Nanobody substitutions against a Chloroflexota VapC family toxin

The target was a VapC family toxin from a type II toxin-antitoxin system of Chloroflexota, and the sequence used may be a single domain of the protein. The site was largely helical, taking in a stretch near the N-terminus and another near the middle of the chain, along with adjoining loops.

Target sequence: MNYLLDTCVINELISTHPNPDVIGFVDSLEQEEIYLSVITVGEITKGIHLLPNSERKRQLETWLRDAFLARFDGHILPLDTKVFMRWGELSANLERLGLPPASAMDSLIAATALTHQMVLVTMHEDDFRNTQLEIVNPW

Starting nanobody: QVQLQESGGGLVQAGGSLRLSCAASGNTHSTYPMGWYRQAPGKEREFVAAILSKIVILYADSVKGRFTISRDNAKNTVYLQMNSLKPEDTAVYYCASRSEEYWGQGTQVTVSS

The two are predicted to dock like this:
Amino acid sequence: MNYLLDTCVINELISTHPNPDVIGFVDSLEQEEIYLSVITVGEITKGIHLLPNSERKRQLETWLRDAFLARFDGHILPLDTKVFMRWGELSANLERLGLPPASAMDSLIAATALTHQMVLVTMHEDDFRNTQLEIVNPW
Amino acid sequence: QVQLQESGGGLVQAGGSLRLSCAASGNTHSTYPMGWYRQAPGKEREFVAAILSKIVILYADSVKGRFTISRDNAKNTVYLQMNSLKPEDTAVYYCASRSEEYWGQGTQVTVSS
């Protein structure tokens, strides 16, 4: 089973007091099962750059450049044509049903998981309720 | 209450290797973050490495590529493999857990020319 980790999972793992249940779930996965979206790369990059200047910020910047991308090489999924076509289908279905629009980032993460038949790991299952995704919330 | 015990320090020539161990007792949560810090005489304690999870491992710039942190959850033990040691690595090495709430007593590493 392949898993797409939502941005909130990575944010939890790098936080100062991470939830041990989230750590335990991620540690139970095999490396070859773990995937990220390029959206998560962008969101993590933004979040780190917004931190106040500190030793912790510098450590996370170094980790992002030198370890994070190397560890997930081949497992960072792009927003390619297939994903955007799936996004269009998902967006049209939500609109047809009269449902509130998802954020662009959330709907693209959902489309990525659907396109690649992955389980989405997130704390925000309510934001994805109408997407037919299989979801795990390890919180 | 967590107790941490470092071991594996000693005297080694420059270019050599050592492996430090940090055994945790009283801690039933194998997923708690663990890290290594060091303090040379007359200097402030500095960060060396941390393992936050299987997929999140942090290193100080000064040790990156030479040191490797790892964890054996079955033994509640964290390791620091130190390769290509330099005289500048001479320090007392401490392990810490739970965002630096618990500290070991330290193990001396001395690197001679």

All structures were computed, and every statement about binding is a prediction from a modeled interface, not a measurement. Numbering runs sequentially along each chain and follows no antibody scheme. Each mutant was built on and compared with the template, meaning the best design up to that point.

In the starting model, binder CDR2 residues I55, V56 and L58 covered a hydrophobic patch formed by target L13, I14, V26, L60, W63 and F72. Binder K54 hydrogen-bonded to the target backbone at D27 and L29. CDR1 lay against target P18 and I23, while the framework reached target Q59 and D66.

S53L, in CDR2, made predicted affinity fall sharply. The serine had rested against target L13, and with leucine the complex could not be modeled with confidence. A hydrophobic neighbor might seem to suit L13, but there may have been room only for a small side chain.

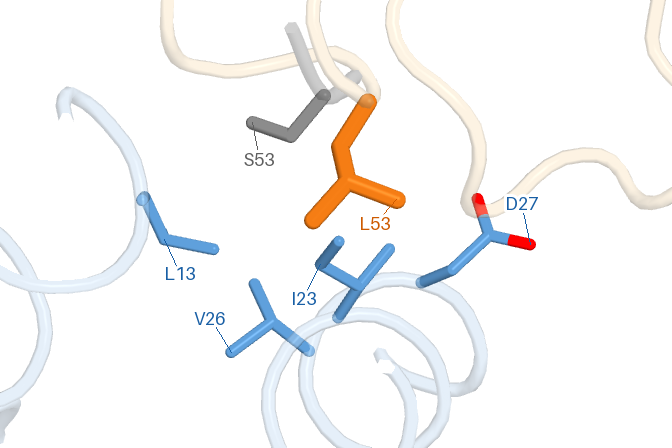
S53L near target L13, I23, V26 and D27, with the old side chain in gray, the new one in orange and target residues in blue. Dashes in these pictures mark polar contacts in a single prediction; only those that persist from model to model count as bonds in the text.

S53I also ranked far lower. The serine's contact with target L13 again gave way to an unreliable model. Since both leucine isomers behaved alike, added bulk or loss of the hydroxyl seemed a likelier cause than the branching pattern.

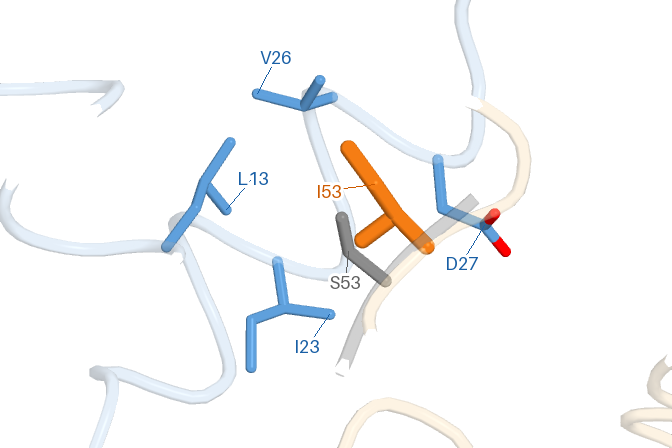
S53I with target L13, I23, V26 and D27.

V56I raised predicted affinity and became the template. Both residues packed against target L13, I14 and W63 from this CDR2 position. Isoleucine keeps valine's beta branch and adds one carbon, which probably filled the same hydrophobic space more completely.

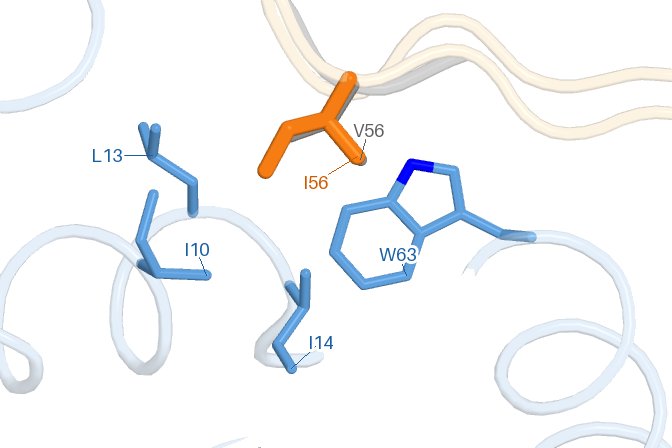
V56I among target I10, L13, I14 and W63.

L52M+K54D, both in CDR2, ranked far lower. Methionine kept the leucine's contact with target I14. Aspartate retained a hydrogen bond from its own backbone to target D27, but lost the lysine's bonds to the backbone of D27 and L29 and put a negative charge beside the acidic D27. The binder shifted, bringing its I55 against target I34. The charge reversal was the likelier culprit, though neither substitution was tested alone.

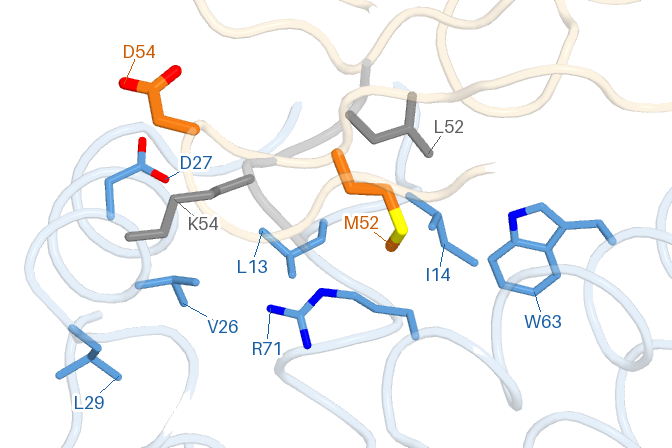
L52M+K54D with target L13, I14, V26, D27, L29, W63 and R71.

With H29T, in CDR1, predicted affinity was essentially unchanged, and the template kept its histidine. That residue had packed on target P20, whereas threonine found no lasting partner, so this contact apparently contributed little.

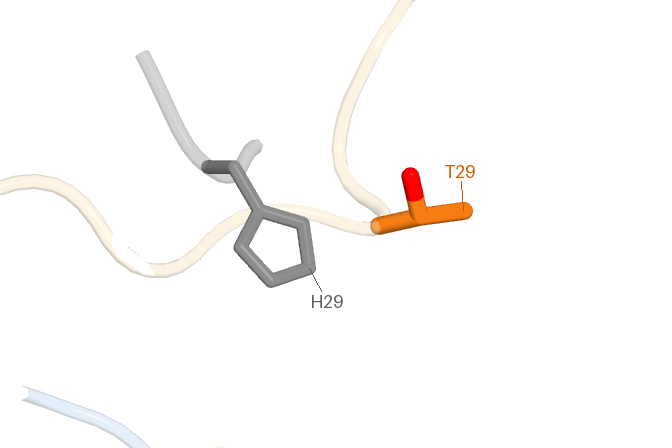
H29T, with the old binder laid onto the new pose and no target residue close enough to be drawn.

I56Y brought a large fall in predicted affinity. Isoleucine had sat against target L13, I14 and W63, but tyrosine yielded no trustworthy pose. A space that accepted valine and isoleucine was probably too confined for a rigid ring with a polar tip.

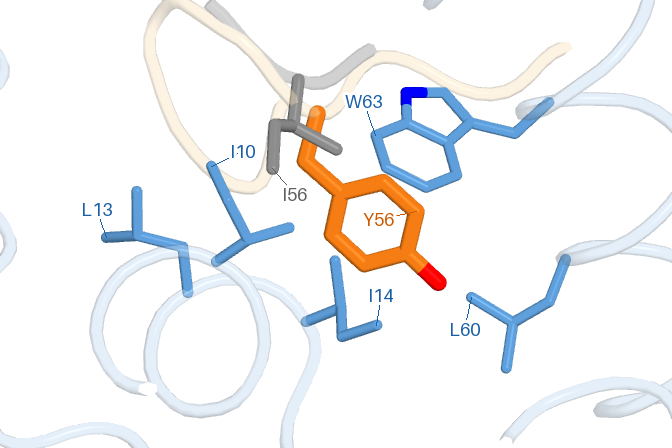
I56Y among target I10, L13, I14, L60 and W63.

R98Y, in CDR3, ranked higher and was carried forward alongside V56I. The arginine had hydrogen-bonded to target Q59 but lay close to another positive charge, target R56. Tyrosine preserved a bond to Q59 and also packed against T16 and Q59. Relief of charge repulsion and the added packing could both have helped.

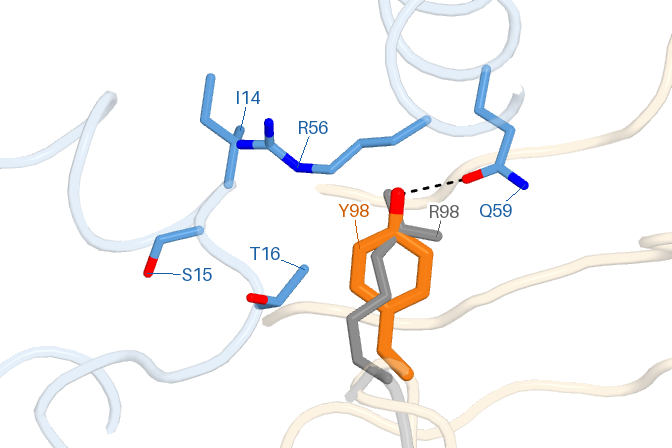
R98Y with target I14, S15, T16, R56 and Q59.

Y32K+I55D lowered predicted affinity greatly. Position 32, in CDR1, had no persistent target contact with either residue. In CDR2, I55 had packed on target L13, V26, R71 and F72, and aspartate kept only R71, with which it formed a salt bridge. That ion pair probably could not repay the lost hydrophobic packing, although Y32K may have shared the blame.

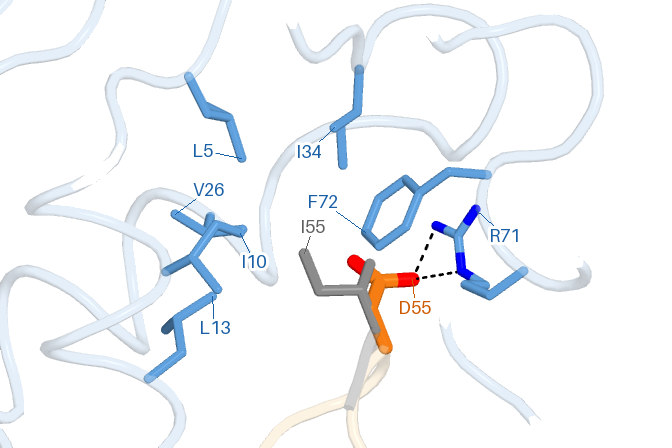
I55D with target L5, I10, L13, V26, I34, R71 and F72.

I56K+L58Y ranked far below the template. The two original CDR2 residues had flanked target W63, with I56 also reaching L13 and I14, and L58 reaching L60. The mutant had no dependable pose. Burying a lysine in this patch would be costly, and tyrosine may have crowded it, but the effects could not be separated.

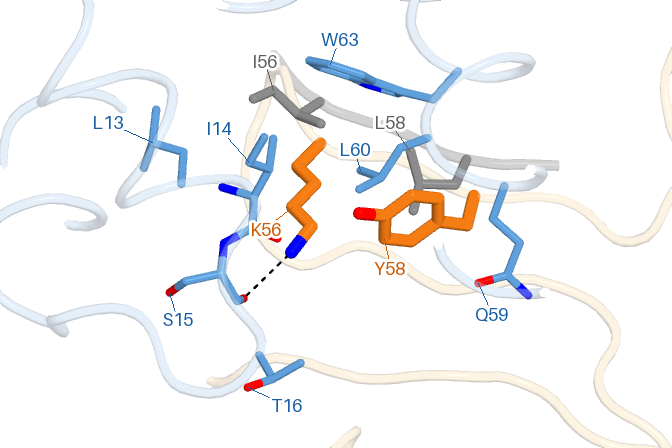
I56K+L58Y with target L13, I14, S15, T16, Q59, L60 and W63.

For I56L+L58Y, predicted affinity again fell steeply. No confident model replaced the original packing around target W63, even though position 56 stayed aliphatic. This cast suspicion on the shared L58Y, but leucine also lacks the beta branch of valine and isoleucine and may itself have fitted poorly.

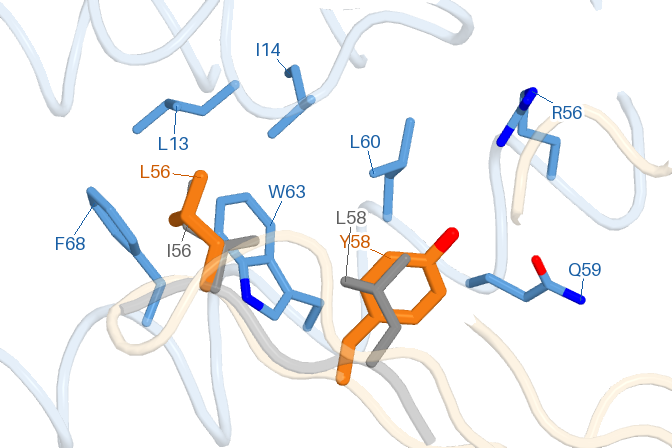
I56L+L58Y with target L13, I14, R56, Q59, L60, W63 and F68.

I56V+I57W ranked lower. Valine still met target L13, I14 and W63. Its CDR2 neighbor I57 had only grazed W63, and tryptophan lay against target R71 instead. Undoing the earlier gain at position 56 could account for the decline, so the tryptophan's own effect remained unclear.

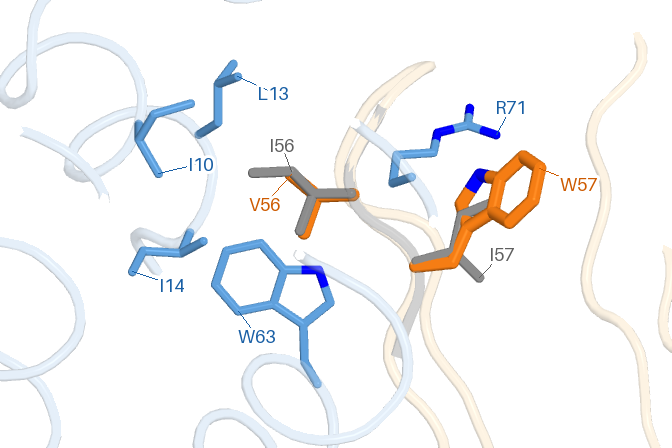
I56V+I57W with target I10, L13, I14, W63 and R71.

Y32G+E101S produced a large drop in predicted affinity. Y32 had made no steady target contact and glycine only brushed target P18, while in CDR3 the faint contact of E101 with target H17 disappeared. The whole binder moved: its K54 lost the bonds to the backbone of target D27 and L29, its F47 left target Q59 for W63 and A67, and its P33 met target I14. Glycine may have loosened CDR1, but the shift could not be assigned to either substitution.

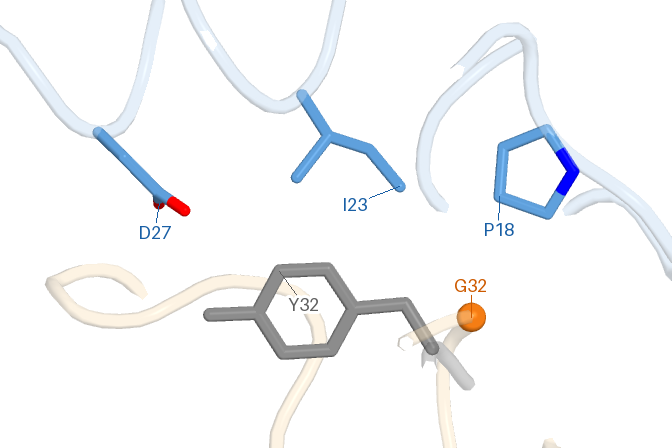
Y32G with target P18, I23 and D27.

P33M, in CDR1, ranked much lower. Methionine packed on target P18 just as proline had, yet binder Y98 lost target T16 and binder S99 lost target H17. An unfavorable approach of binder K64 to target R65 also vanished. Proline's compact, rigid ring may have helped seat the neighboring CDR3 against the target loop.

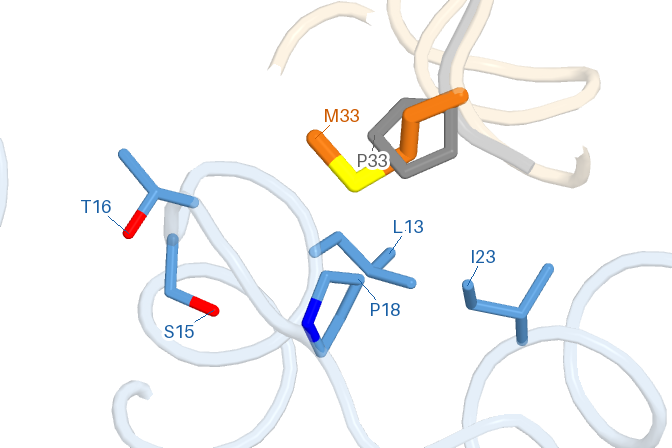
P33M with target L13, S15, T16, P18 and I23.

I55L left the ranking about level and was not adopted. Leucine kept target V26 and F72, gave up packing on L13 and R71, and made a hydrogen bond to R71 through its backbone. Binder K64 also stopped packing on target D66. Position 55 thus seemed tolerant of another aliphatic side chain of the same size.

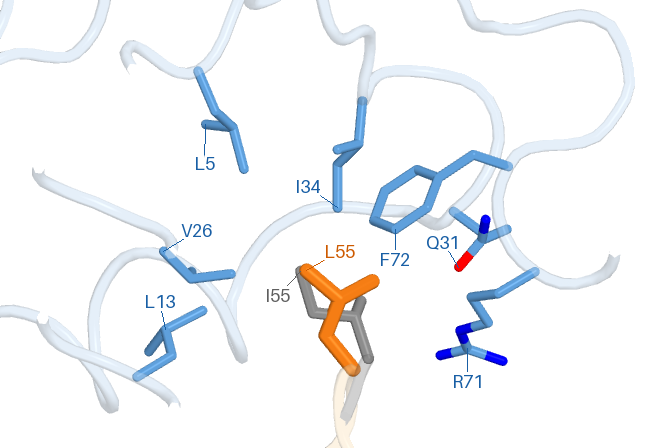
I55L with target L5, L13, V26, Q31, I34, R71 and F72.

Predicted affinity fell with S53G+I55V. In this template S53 only skimmed target L13, I23 and D27, and glycine kept faint contact with the last two. Valine made the same contacts as leucine had at position 55, so losing L13 was an insufficient explanation. Its smaller volume, or greater loop flexibility from glycine, might have been responsible.

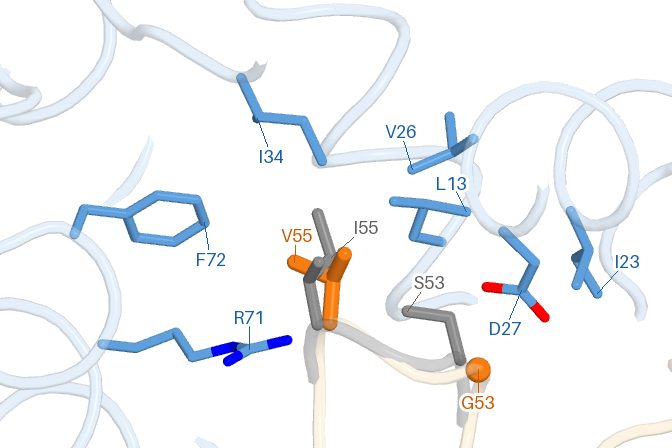
S53G+I55V with target L13, I23, V26, D27, I34, R71 and F72.

Y32L+M34L ranked higher and became the template. Neither CDR1 position held a steady target contact before or after, so the contacts did not explain the gain. Better internal packing on either side of binder P33 was one possibility, with neither substitution isolated.

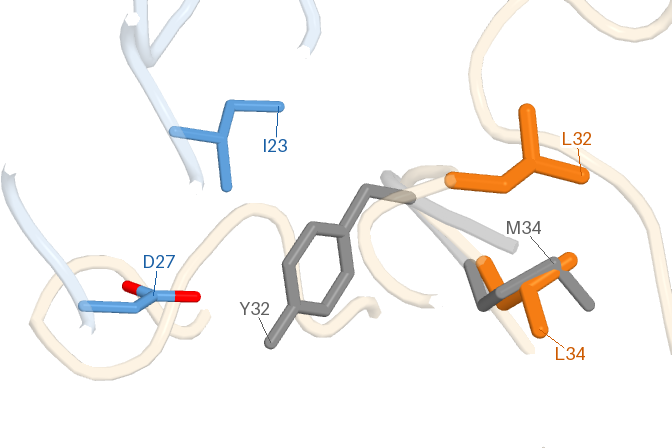
Y32L+M34L with target I23 and D27.

The best design overall was therefore Y32L+M34L+V56I+R98Y. It ranked far higher than the starting nanobody, and its interface was predicted with confidence.

Final nanobody: QVQLQESGGGLVQAGGSLRLSCAASGNTHSTLPLGWYRQAPGKEREFVAAILSKIIILYADSVKGRFTISRDNAKNTVYLQMNSLKPEDTAVYYCASYSEEYWGQGTQVTVSS

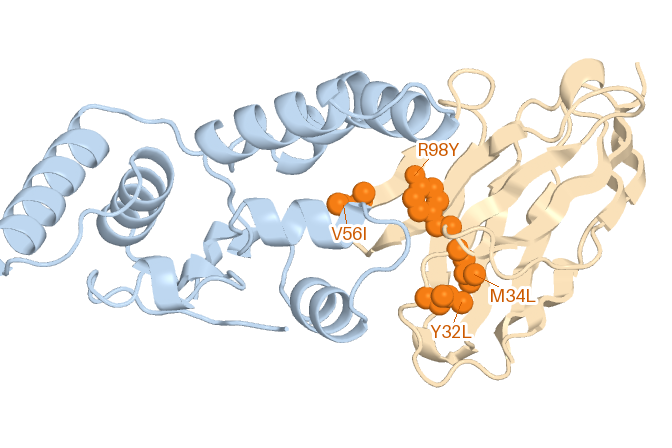
The whole final complex, with the target in pale blue, the binder in pale orange and side chains that differ from the start as orange spheres.

The predictions favored an aliphatic CDR2 core: isoleucine or leucine at binder position 55 against target V26 and F72, isoleucine at 56 against L13, I14 and W63, and leucine at 58 against L60 and W63. Around that core they favored a small serine at binder position 53, lysine at 54 beside target D27, proline at 33 against target P18, and an uncharged tyrosine at 98 to meet target T16 and Q59. Leucines at binder positions 32 and 34 were favored as a pair, while the histidine contact at 29 appeared dispensable. The predictions argued against bulk at binder position 53, tyrosine at 56 and methionine at 33. On the weaker evidence of paired substitutions, they also disfavored acid at 54, charge at 55 or 56, tyrosine at 58 and glycine at 32 or 53.